Shaping a nanobody against PemK

The target is the mRNA interferase PemK from Pseudomonadota: MRGDLVTVAMQGDFGKPRPALVIQANQFSEHTSVTVLPVTSTLVAAPLLRITVQPTAENGLQKPSQVMLDKTMTLKREKIGPTFGHIGVDSMVEVERCLAVFLGIAN

The starting binder is a nanobody of 117 residues: QLQLVESGGGLVQAGGSMRLSCAASGSVSKSFMGWHRQAPGKQRELVAAIFLDDTNYDDSVKGRFTISRDNTKNTVYLQMNSLKVEDTAVYYCARTIYPTREEPDYWGQGTQVTVSS

Folding the sequences together gives this model.
């Protein structure tokens, strides 16, 4: 579902599972692919491209992490592993606002 | 609470084959499962991993080792062919649940593999 934090299979580093944020609208939940933003715990100073999210019980993150706005990915559903959390409403609003700016949809 | 138990290690002559098993007390079907090894005086290293239907290998074992999974038995296997003395190590099964951690969440106790020339 939109806002879920899921594990994904990605190339590199032995295919270790990576956290990702589902941004696909729920009306497309039966589609064969899922559109996500990668999440990293490697924090960088890139304020227009990264949204920092602090760990909470609800989001299931274990340490401060960043949503990567410039790395939108669409993956086959078989590359989507288990859901381990759900992003908080305030963080999701910030992700949505900043993603719209990145995509040139909003000013 | 997940337990991982390795078996199948032992002594084998160079050029031989061996299959390791890792029995889990719970489902392995959607977990990242890896085989690590630690040679004497060396750091523990990941040599093979399986996640969903994808497998990955260290270059030193590509073409010789095959990781596989039997979801009905909650067991992960490592088939090791064309064994070399350099493959001598304690082999550990490991599981990662939380993708935001630097290291596996669960480790087995390890099984010794000794390759004699």
């Amino acid at each position: 579902m939109r806002g879920d934090l899921v594990t994904v299979a990605m190339q590199g580093d032995f295919g270790k599972p990576r956290p990702a944020l589902v941004i696909q609208a729920n009306q497309f939940s039966e589609h064969t692919s899922v559109t996500v933003l990668p999440v990293t715990s490697t924090l960088v100073a890139a304020p227009l491209l990264r949204i920092t999210v602090q760990p909470t019980a609800e989001n299931g993150l274990q340490k401060p992490s960043q949503v990567m706005l410039d790395k939108t990915m669409t993956l086959k559903r078989e590359k989507i592993g288990p859901t381990f959390g759900h992003i908080g409403v305030d963080s999701m609003v910030e992700v949505e606002r900043c993603l719209a700016v990145f995509l040139g949809i909003a000013n | 609470q997940l337990q991982l138990v390795e078996s199948g290690g032992g002594l084998v002559q160079a050029g031989g084959s061996m299959r390791l098993s890792c029995a889990a007390s719970g489902s392995v079907s959607k977990s990242f499962m890896g085989w690590h090894r630690q040679a004497p005086g060396k750091q523990r290293e990941l040599v093979a991993a399986i996640f969903l239907d994808d497998t990955n290998y260290d270059d030193s074992v590509k073409g010789r080792f095959t990781i596989s999974r039997d979801n009905t038995k909650n067991t992960v296997y490592l088939q090791m062919n064309s064994l070399k003395v350099e493959d001598t190590a304690v082999y550990y099964c490991a599981r990662t649940i939380y993708p935001t951690r630097e290291e596996p969440d669960y480790w087995g106790q390890g099984t010794q593999v000794t390759v004699s020339s």

The site on PemK joins strand residues, including Thr7, Val8, Pro19 and Phe84, with loops around Pro17, Gln62 and Pro82 and a helical stretch from Arg77 to Lys79. All three CDR loops of the nanobody reach it. Numbering runs sequentially along each chain and follows no antibody scheme. The complexes are computed models, and every binding outcome is a prediction drawn from them, with nothing measured.

Q: Do F32I, D58F and P99W together make the starting nanobody a weaker binder?

A: Yes, a far weaker one in the prediction. The binder's Pro99 starts against target Thr7, Pro17, Arg18, Pro19 and Phe84, its Phe32 along target Gly15 to Pro17, and its Asp58 on target Phe14. Tryptophan may be too large for the proline's place, but the variant has no reliable pose to check, and any of the changes could be responsible.

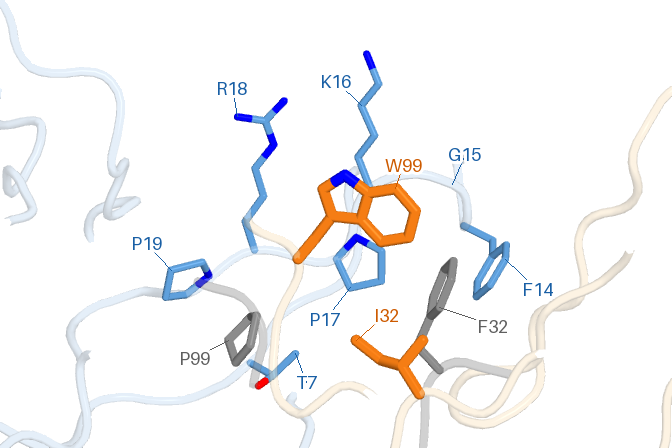
P99W and F32I beside target Thr7 and Phe14 to Pro19, with old side chains gray, new ones orange and target residues blue. In every panel, a dashed line is a polar contact in that particular model; the description keeps to bonds found in a majority of the models.

Q: How do F51Q and L52H alter the interaction?

A: The predicted interaction is greatly diminished. In CDR2, Phe51 rests on target Val8, Ala9 and Pro17, and Leu52 on target Lys79 and Gly81. Both replacements are more polar and probably cover this surface less well, though the model cannot place the variant with confidence.

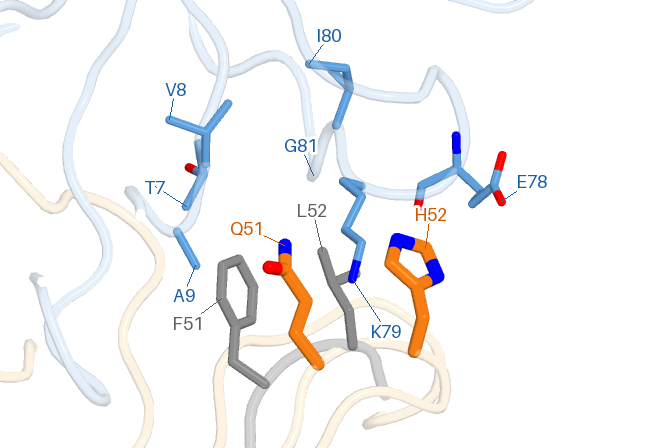
F51Q and L52H with target Thr7 to Ala9 and Glu78 to Gly81.

Q: How would you rate F51L with T100G?

A: Very harmful, by prediction. Leucine keeps binder position 51 hydrophobic but lacks the flat ring. Glycine removes the side chain of binder Thr100, which meets target Pro19 and hydrogen-bonds to the target's Gln62 backbone. No dependable pose emerges, and either loss may matter.

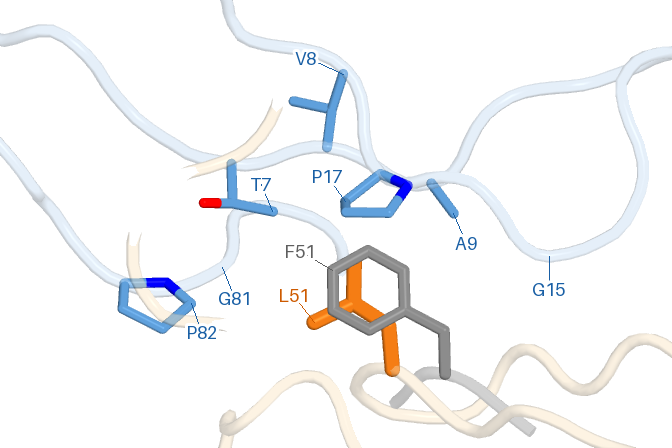
F51L among target Val8, Ala9, Pro17 and Gly81.

Q: True or false: D54Y, Y57L and R101L change binding very little.

A: False; predicted binding deteriorates sharply. The binder's Asp54 forms a salt bridge with target Lys79, whereas its Tyr57 and Arg101 only graze PemK. Losing the charge pair is a plausible cause, but the new geometry is uncertain.

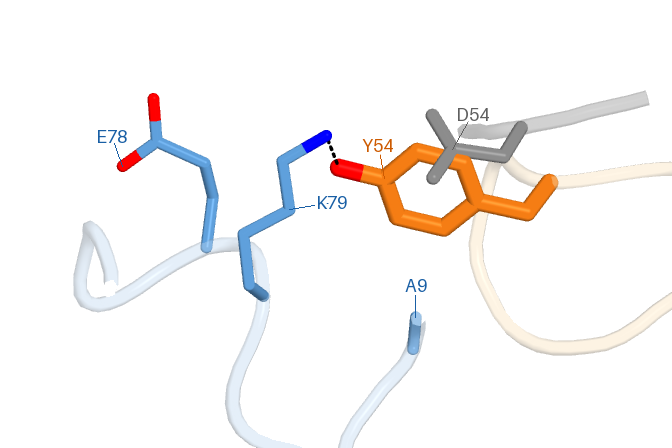
D54Y near target Ala9, Glu78 and Lys79.

Q: Might Y57M and P99L make this a weaker binder?

A: Yes, it is predicted to be weaker, so the start remains the running best. Binder Tyr57 hardly reaches target Phe14, which points suspicion at the well-surrounded binder Pro99. Leucine is nonpolar too, but cannot restrain the loop as proline does. No trustworthy pose is available to test that idea.

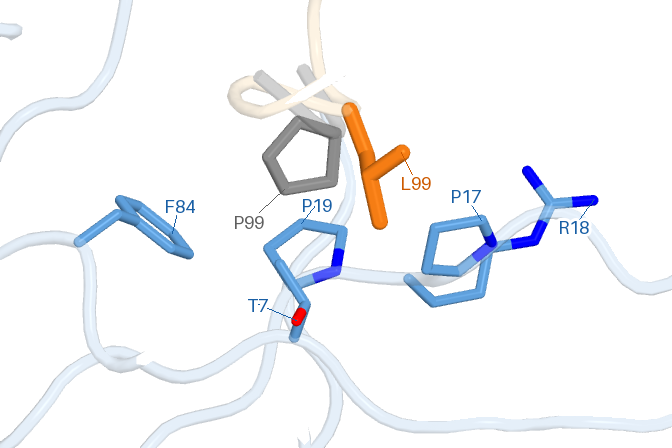
P99L with target Thr7, Pro17, Arg18, Pro19 and Phe84.

Q: What do K30R and F32N do to the interaction?

A: The predicted interaction is enhanced, and both changes enter the running best. Binder Lys30 leans on target Pro82; arginine instead hydrogen-bonds to the backbone of target Ile80, a job suited to its donor-rich guanidinium group. The smaller binder Asn32 keeps target Pro17 but releases Gly15 and Lys16. Elsewhere, binder Phe51 gains target Thr7 and Gly81, while binder Pro99 loses target Pro17 and Arg18. Neither change can claim the gain alone.

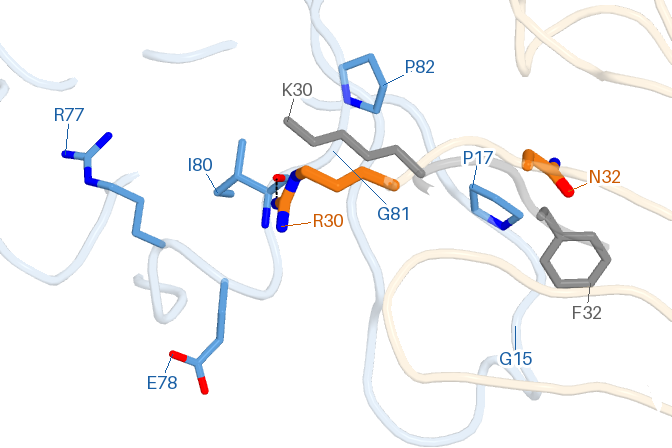
F32N and K30R with target Gly15, Pro17, Ile80 and Pro82.

Q: How do R30Y and L52H rate as modifications?

A: Strongly harmful, the prediction says, with no settled pose. Tyrosine is unlikely to reproduce binder Arg30's bond to target Ile80, and histidine again puts a polar ring where binder Leu52 meets target Lys79 and Gly81.

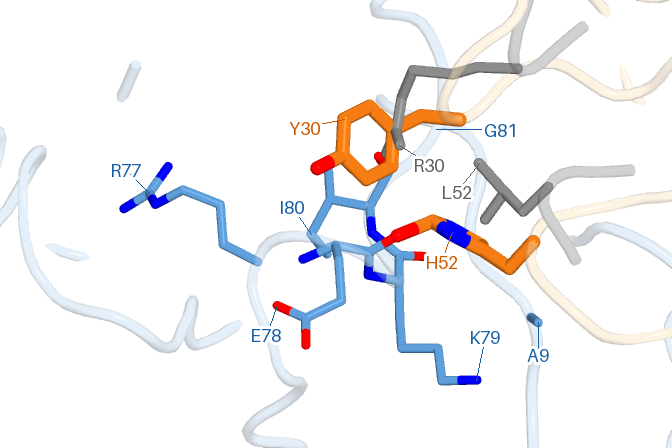
L52H and R30Y beside target Ala9 and Arg77 to Gly81.

Q: True or false: compared with the running best, R30N, T55L and P99G make little difference.

A: False; modelled binding is far worse, and the placement is unreliable. Binder Thr55 has no lasting contact to lose. Asparagine, however, is probably too short to reach target Ile80, and glycine removes the ring that fits against target Thr7, Pro19 and Phe84.

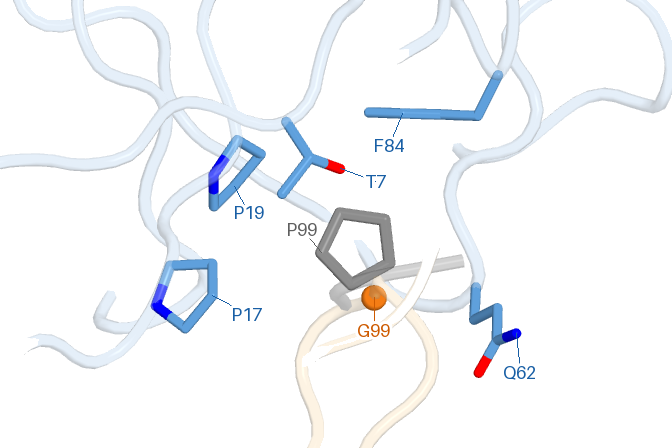
P99G with target Thr7, Pro19 and Phe84.

Q: Would S31Y and Y98N weaken the binder?

A: No, it is predicted to be stronger, and it becomes the running best. Binder Ser31 has no steady partner, while tyrosine reaches target Pro82. Binder Tyr98 lies against target Gly60, Gln62 and Phe84; asparagine keeps Phe84 and hydrogen-bonds to the Gly60 backbone. The binder's Arg30 also gains a bond to the target's Arg77 backbone, and its Ile97 backbone bonds to target Thr7. These gains appear to outweigh losing binder Thr100's bond to target Gln62 and binder Glu102's salt bridge to target Lys63.

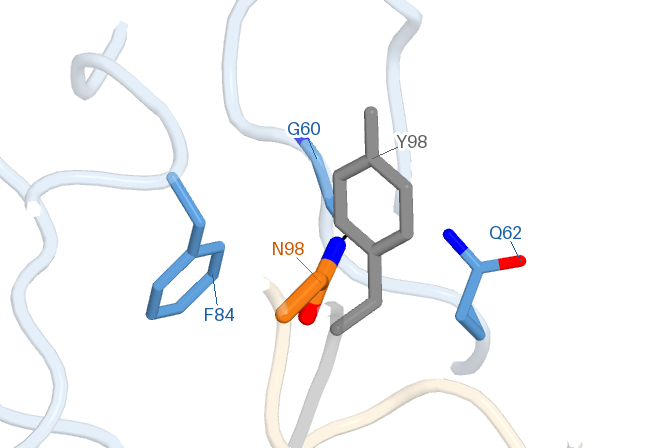
Y98N beside target Gly60, Gln62 and Phe84.

Q: How is the interaction altered by F51Y and I97Y?

A: It is greatly diminished in the prediction. Binder Tyr51 keeps target Thr7, Val8, Ala9 and Pro17 but loses Gly81, while binder Tyr97 retains the isoleucine's contacts and adds target Phe84. Binder Arg30 trades its bond to target Arg77 for one to Gly81. Such modest shifts do not explain so large a drop, though burying a hydroxyl may be costly.

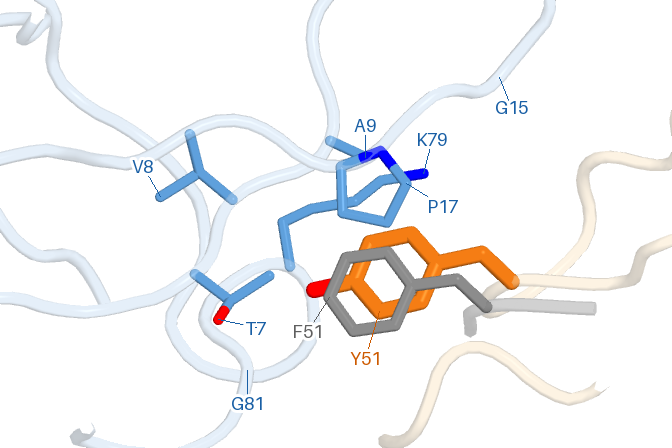
F51Y among target Thr7, Val8, Ala9, Pro17 and Gly81.

Q: What rating would you give Y31R with N56D?

A: Harmful, according to the model. Binder Arg31 only brushes target Pro82, where tyrosine sits firmly, and binder Ile97 loses target Thr7 and Pro82. The binder's Asp56 now touches target Phe14 and its Asp54 pairs with target Lys79, but these gains apparently do not compensate.

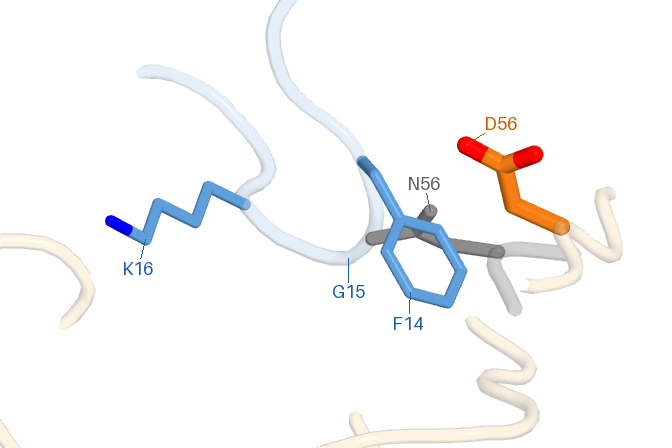
N56D next to target Phe14, Gly15 and Lys16.

Q: True or false: R30K and T100D leave binding much as it is.

A: False; computed binding deteriorates. Lysine fails to keep binder Arg30's bonds to the backbones of target Arg77 and Ile80. Binder Asp100 gains a salt bridge with target Lys63 and a bond to the Gln62 backbone, but gives up the threonine's hold on target Pro19, Phe84 and Gly60. A new charge pair does not guarantee a better design.

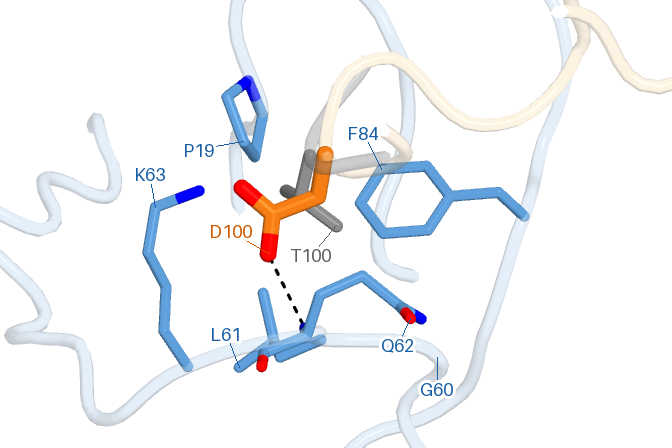
T100D with target Pro19, Gly60 to Lys63 and Phe84.

Q: Can you tell me whether R30K and F51T make a weaker binder?

A: Yes, a much weaker one is expected. Binder Lys30 again misses the backbone bonds. Binder Thr51 keeps target Ala9 and bonds to the Gly15 backbone, but loses target Thr7, Val8, Pro17 and Gly81. A small polar group seems a poor substitute for a broad ring here.

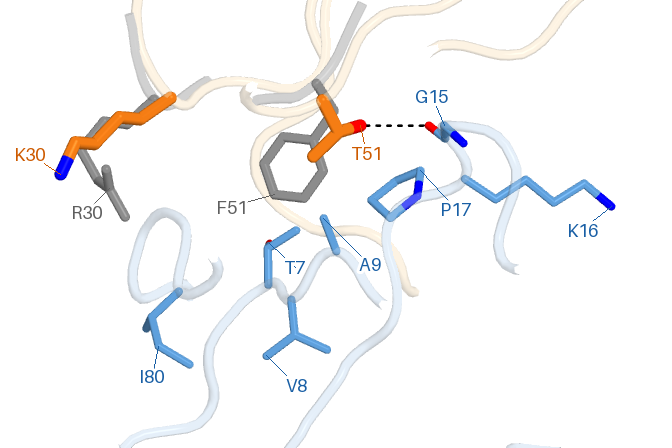
F51T and R30K with target Thr7 to Ala9, Gly15 to Pro17 and Ile80.

Q: What happens to the interaction with N98Y and T100G?

A: It is predicted to fall steeply, and no convincing pose remains. In the running best, binder Asn98 and Thr100 both bond to the target's Gly60 backbone and touch its Phe84. Restoring tyrosine while deleting the threonine side chain probably dismantles that shared grip.

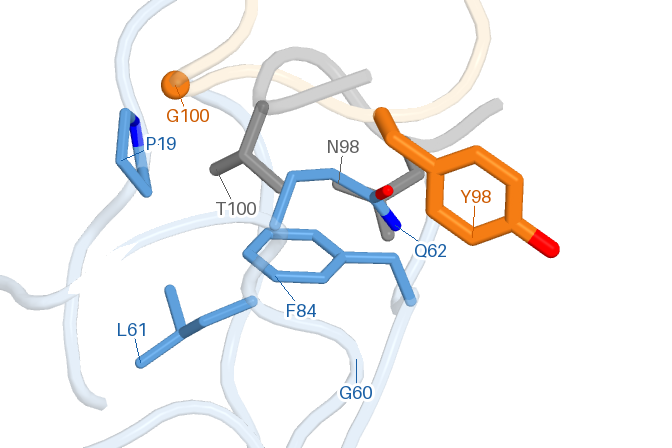
T100G and N98Y near target Pro19, Gly60, Gln62 and Phe84.

Q: How would you judge Y31N, N32F and L52V?

A: Beneficial in the prediction, and all three are carried forward. Binder Asn32 touches only target Pro17, whereas the returning phenylalanine also covers Thr7, Val8 and Ala9. Binder Phe51 leaves target Thr7, Val8 and Pro17 for Lys79, with which binder Asp54 regains its salt bridge. The smaller binder residues Asn31 and Val52 make only glancing contact. They may give the two rings room to rearrange, but this step does not separate the contributions.

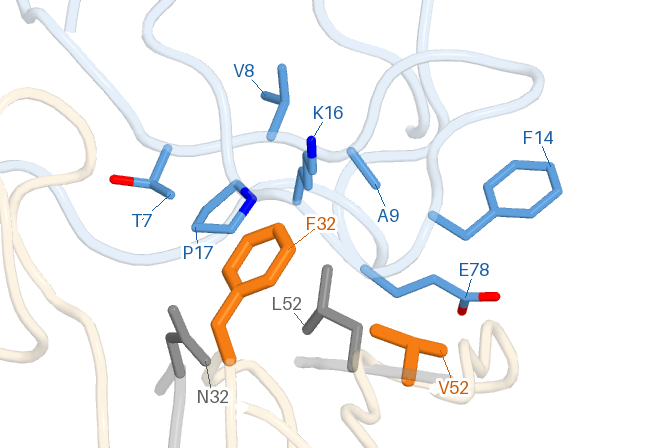
N32F and L52V with target Thr7, Val8, Ala9, Pro17 and Glu78.

Q: True or false: F32Y, D54E and R101A hardly affect binding.

A: False; predicted binding declines. Binder Tyr32 lies along target Gly15 to Pro17 and leaves Thr7, Val8 and Ala9, perhaps because its hydroxyl resists burial. Binder Glu54 keeps the charge yet loses the bridge to target Lys79, suggesting that length matters. Binder Ala101 retains little of the arginine's contact with target Gln62.

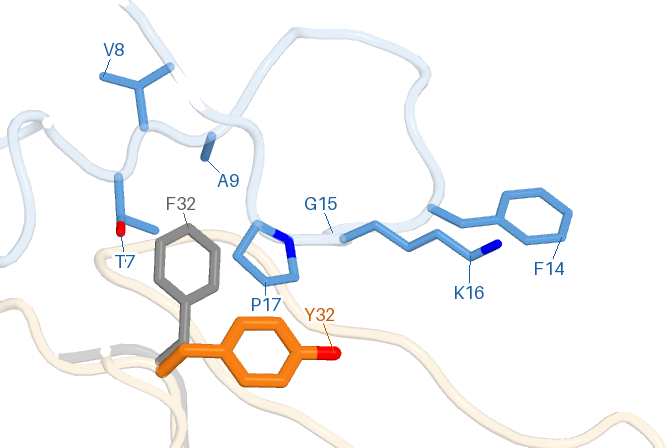
F32Y beside target Thr7 to Ala9 and Phe14 to Pro17.

Q: Is the binder weaker with I97N, P99S and T100H?

A: Yes, far weaker by prediction. These CDR3 positions together cover target Thr7, Pro17 to Pro19, Pro82 and Phe84, and bond to the target backbone at Gly60 and Gln62. Asparagine and serine offer less nonpolar surface and histidine adds bulk, which probably spoils the fit, although the resulting pose is too uncertain to read.

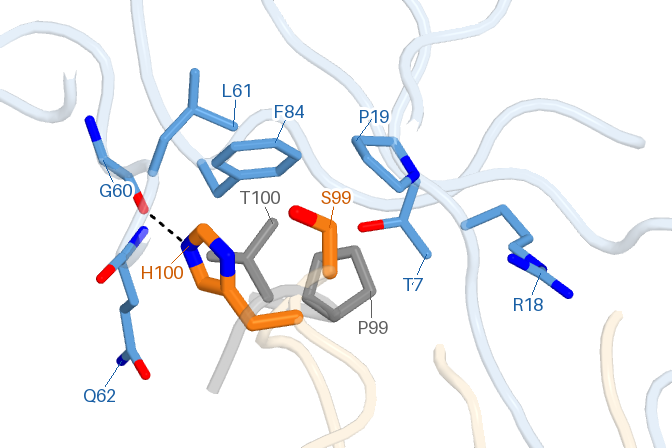
T100H and P99S with target Thr7, Pro19, Gly60, Gln62 and Phe84.

The best design overall comes from the Y31N, N32F and L52V step and is predicted to bind far better than the start. Its net changes are K30R, S31N, L52V and Y98N, giving this sequence: QLQLVESGGGLVQAGGSMRLSCAASGSVSRNFMGWHRQAPGKQRELVAAIFVDDTNYDDSVKGRFTISRDNTKNTVYLQMNSLKVEDTAVYYCARTINPTREEPDYWGQGTQVTVSS

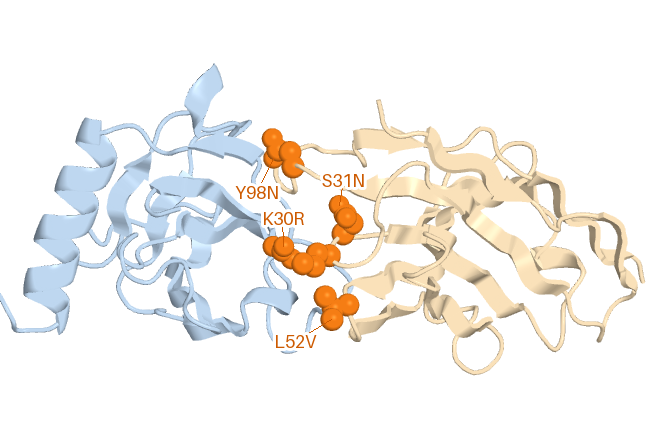
The whole final complex, with PemK pale blue, the nanobody pale orange and side chains that differ from the start as orange spheres.

For PemK, the predictions favor nonpolar rings supported by hydrogen bonds to the target's backbone. The binder's Phe32 covers target Thr7 to Ala9 and Pro17, its Phe51 spans target Ala9, Lys79 and Gly81, and its compact Pro99 fits against target Thr7, Pro17 to Pro19 and Phe84. Binder Ile97 adds nonpolar contact with target Pro82. Around these, the preferred binder residues are a long Arg30 reaching the backbone of target Ile80, small polar Asn98 and Thr100 bonding to the target's Gly60 loop, and a short acidic Asp54 facing target Lys79.

The predictions disfavor variants that replace binder Phe51, Pro99, Thr100 or Asp54, exchange Arg30 for another side chain, or put histidine at binder position 52. Those changes always come with others, so each warning is an inference. Even so, the models advise care with swaps that look conservative, such as phenylalanine to tyrosine, arginine to lysine or aspartate to glutamate.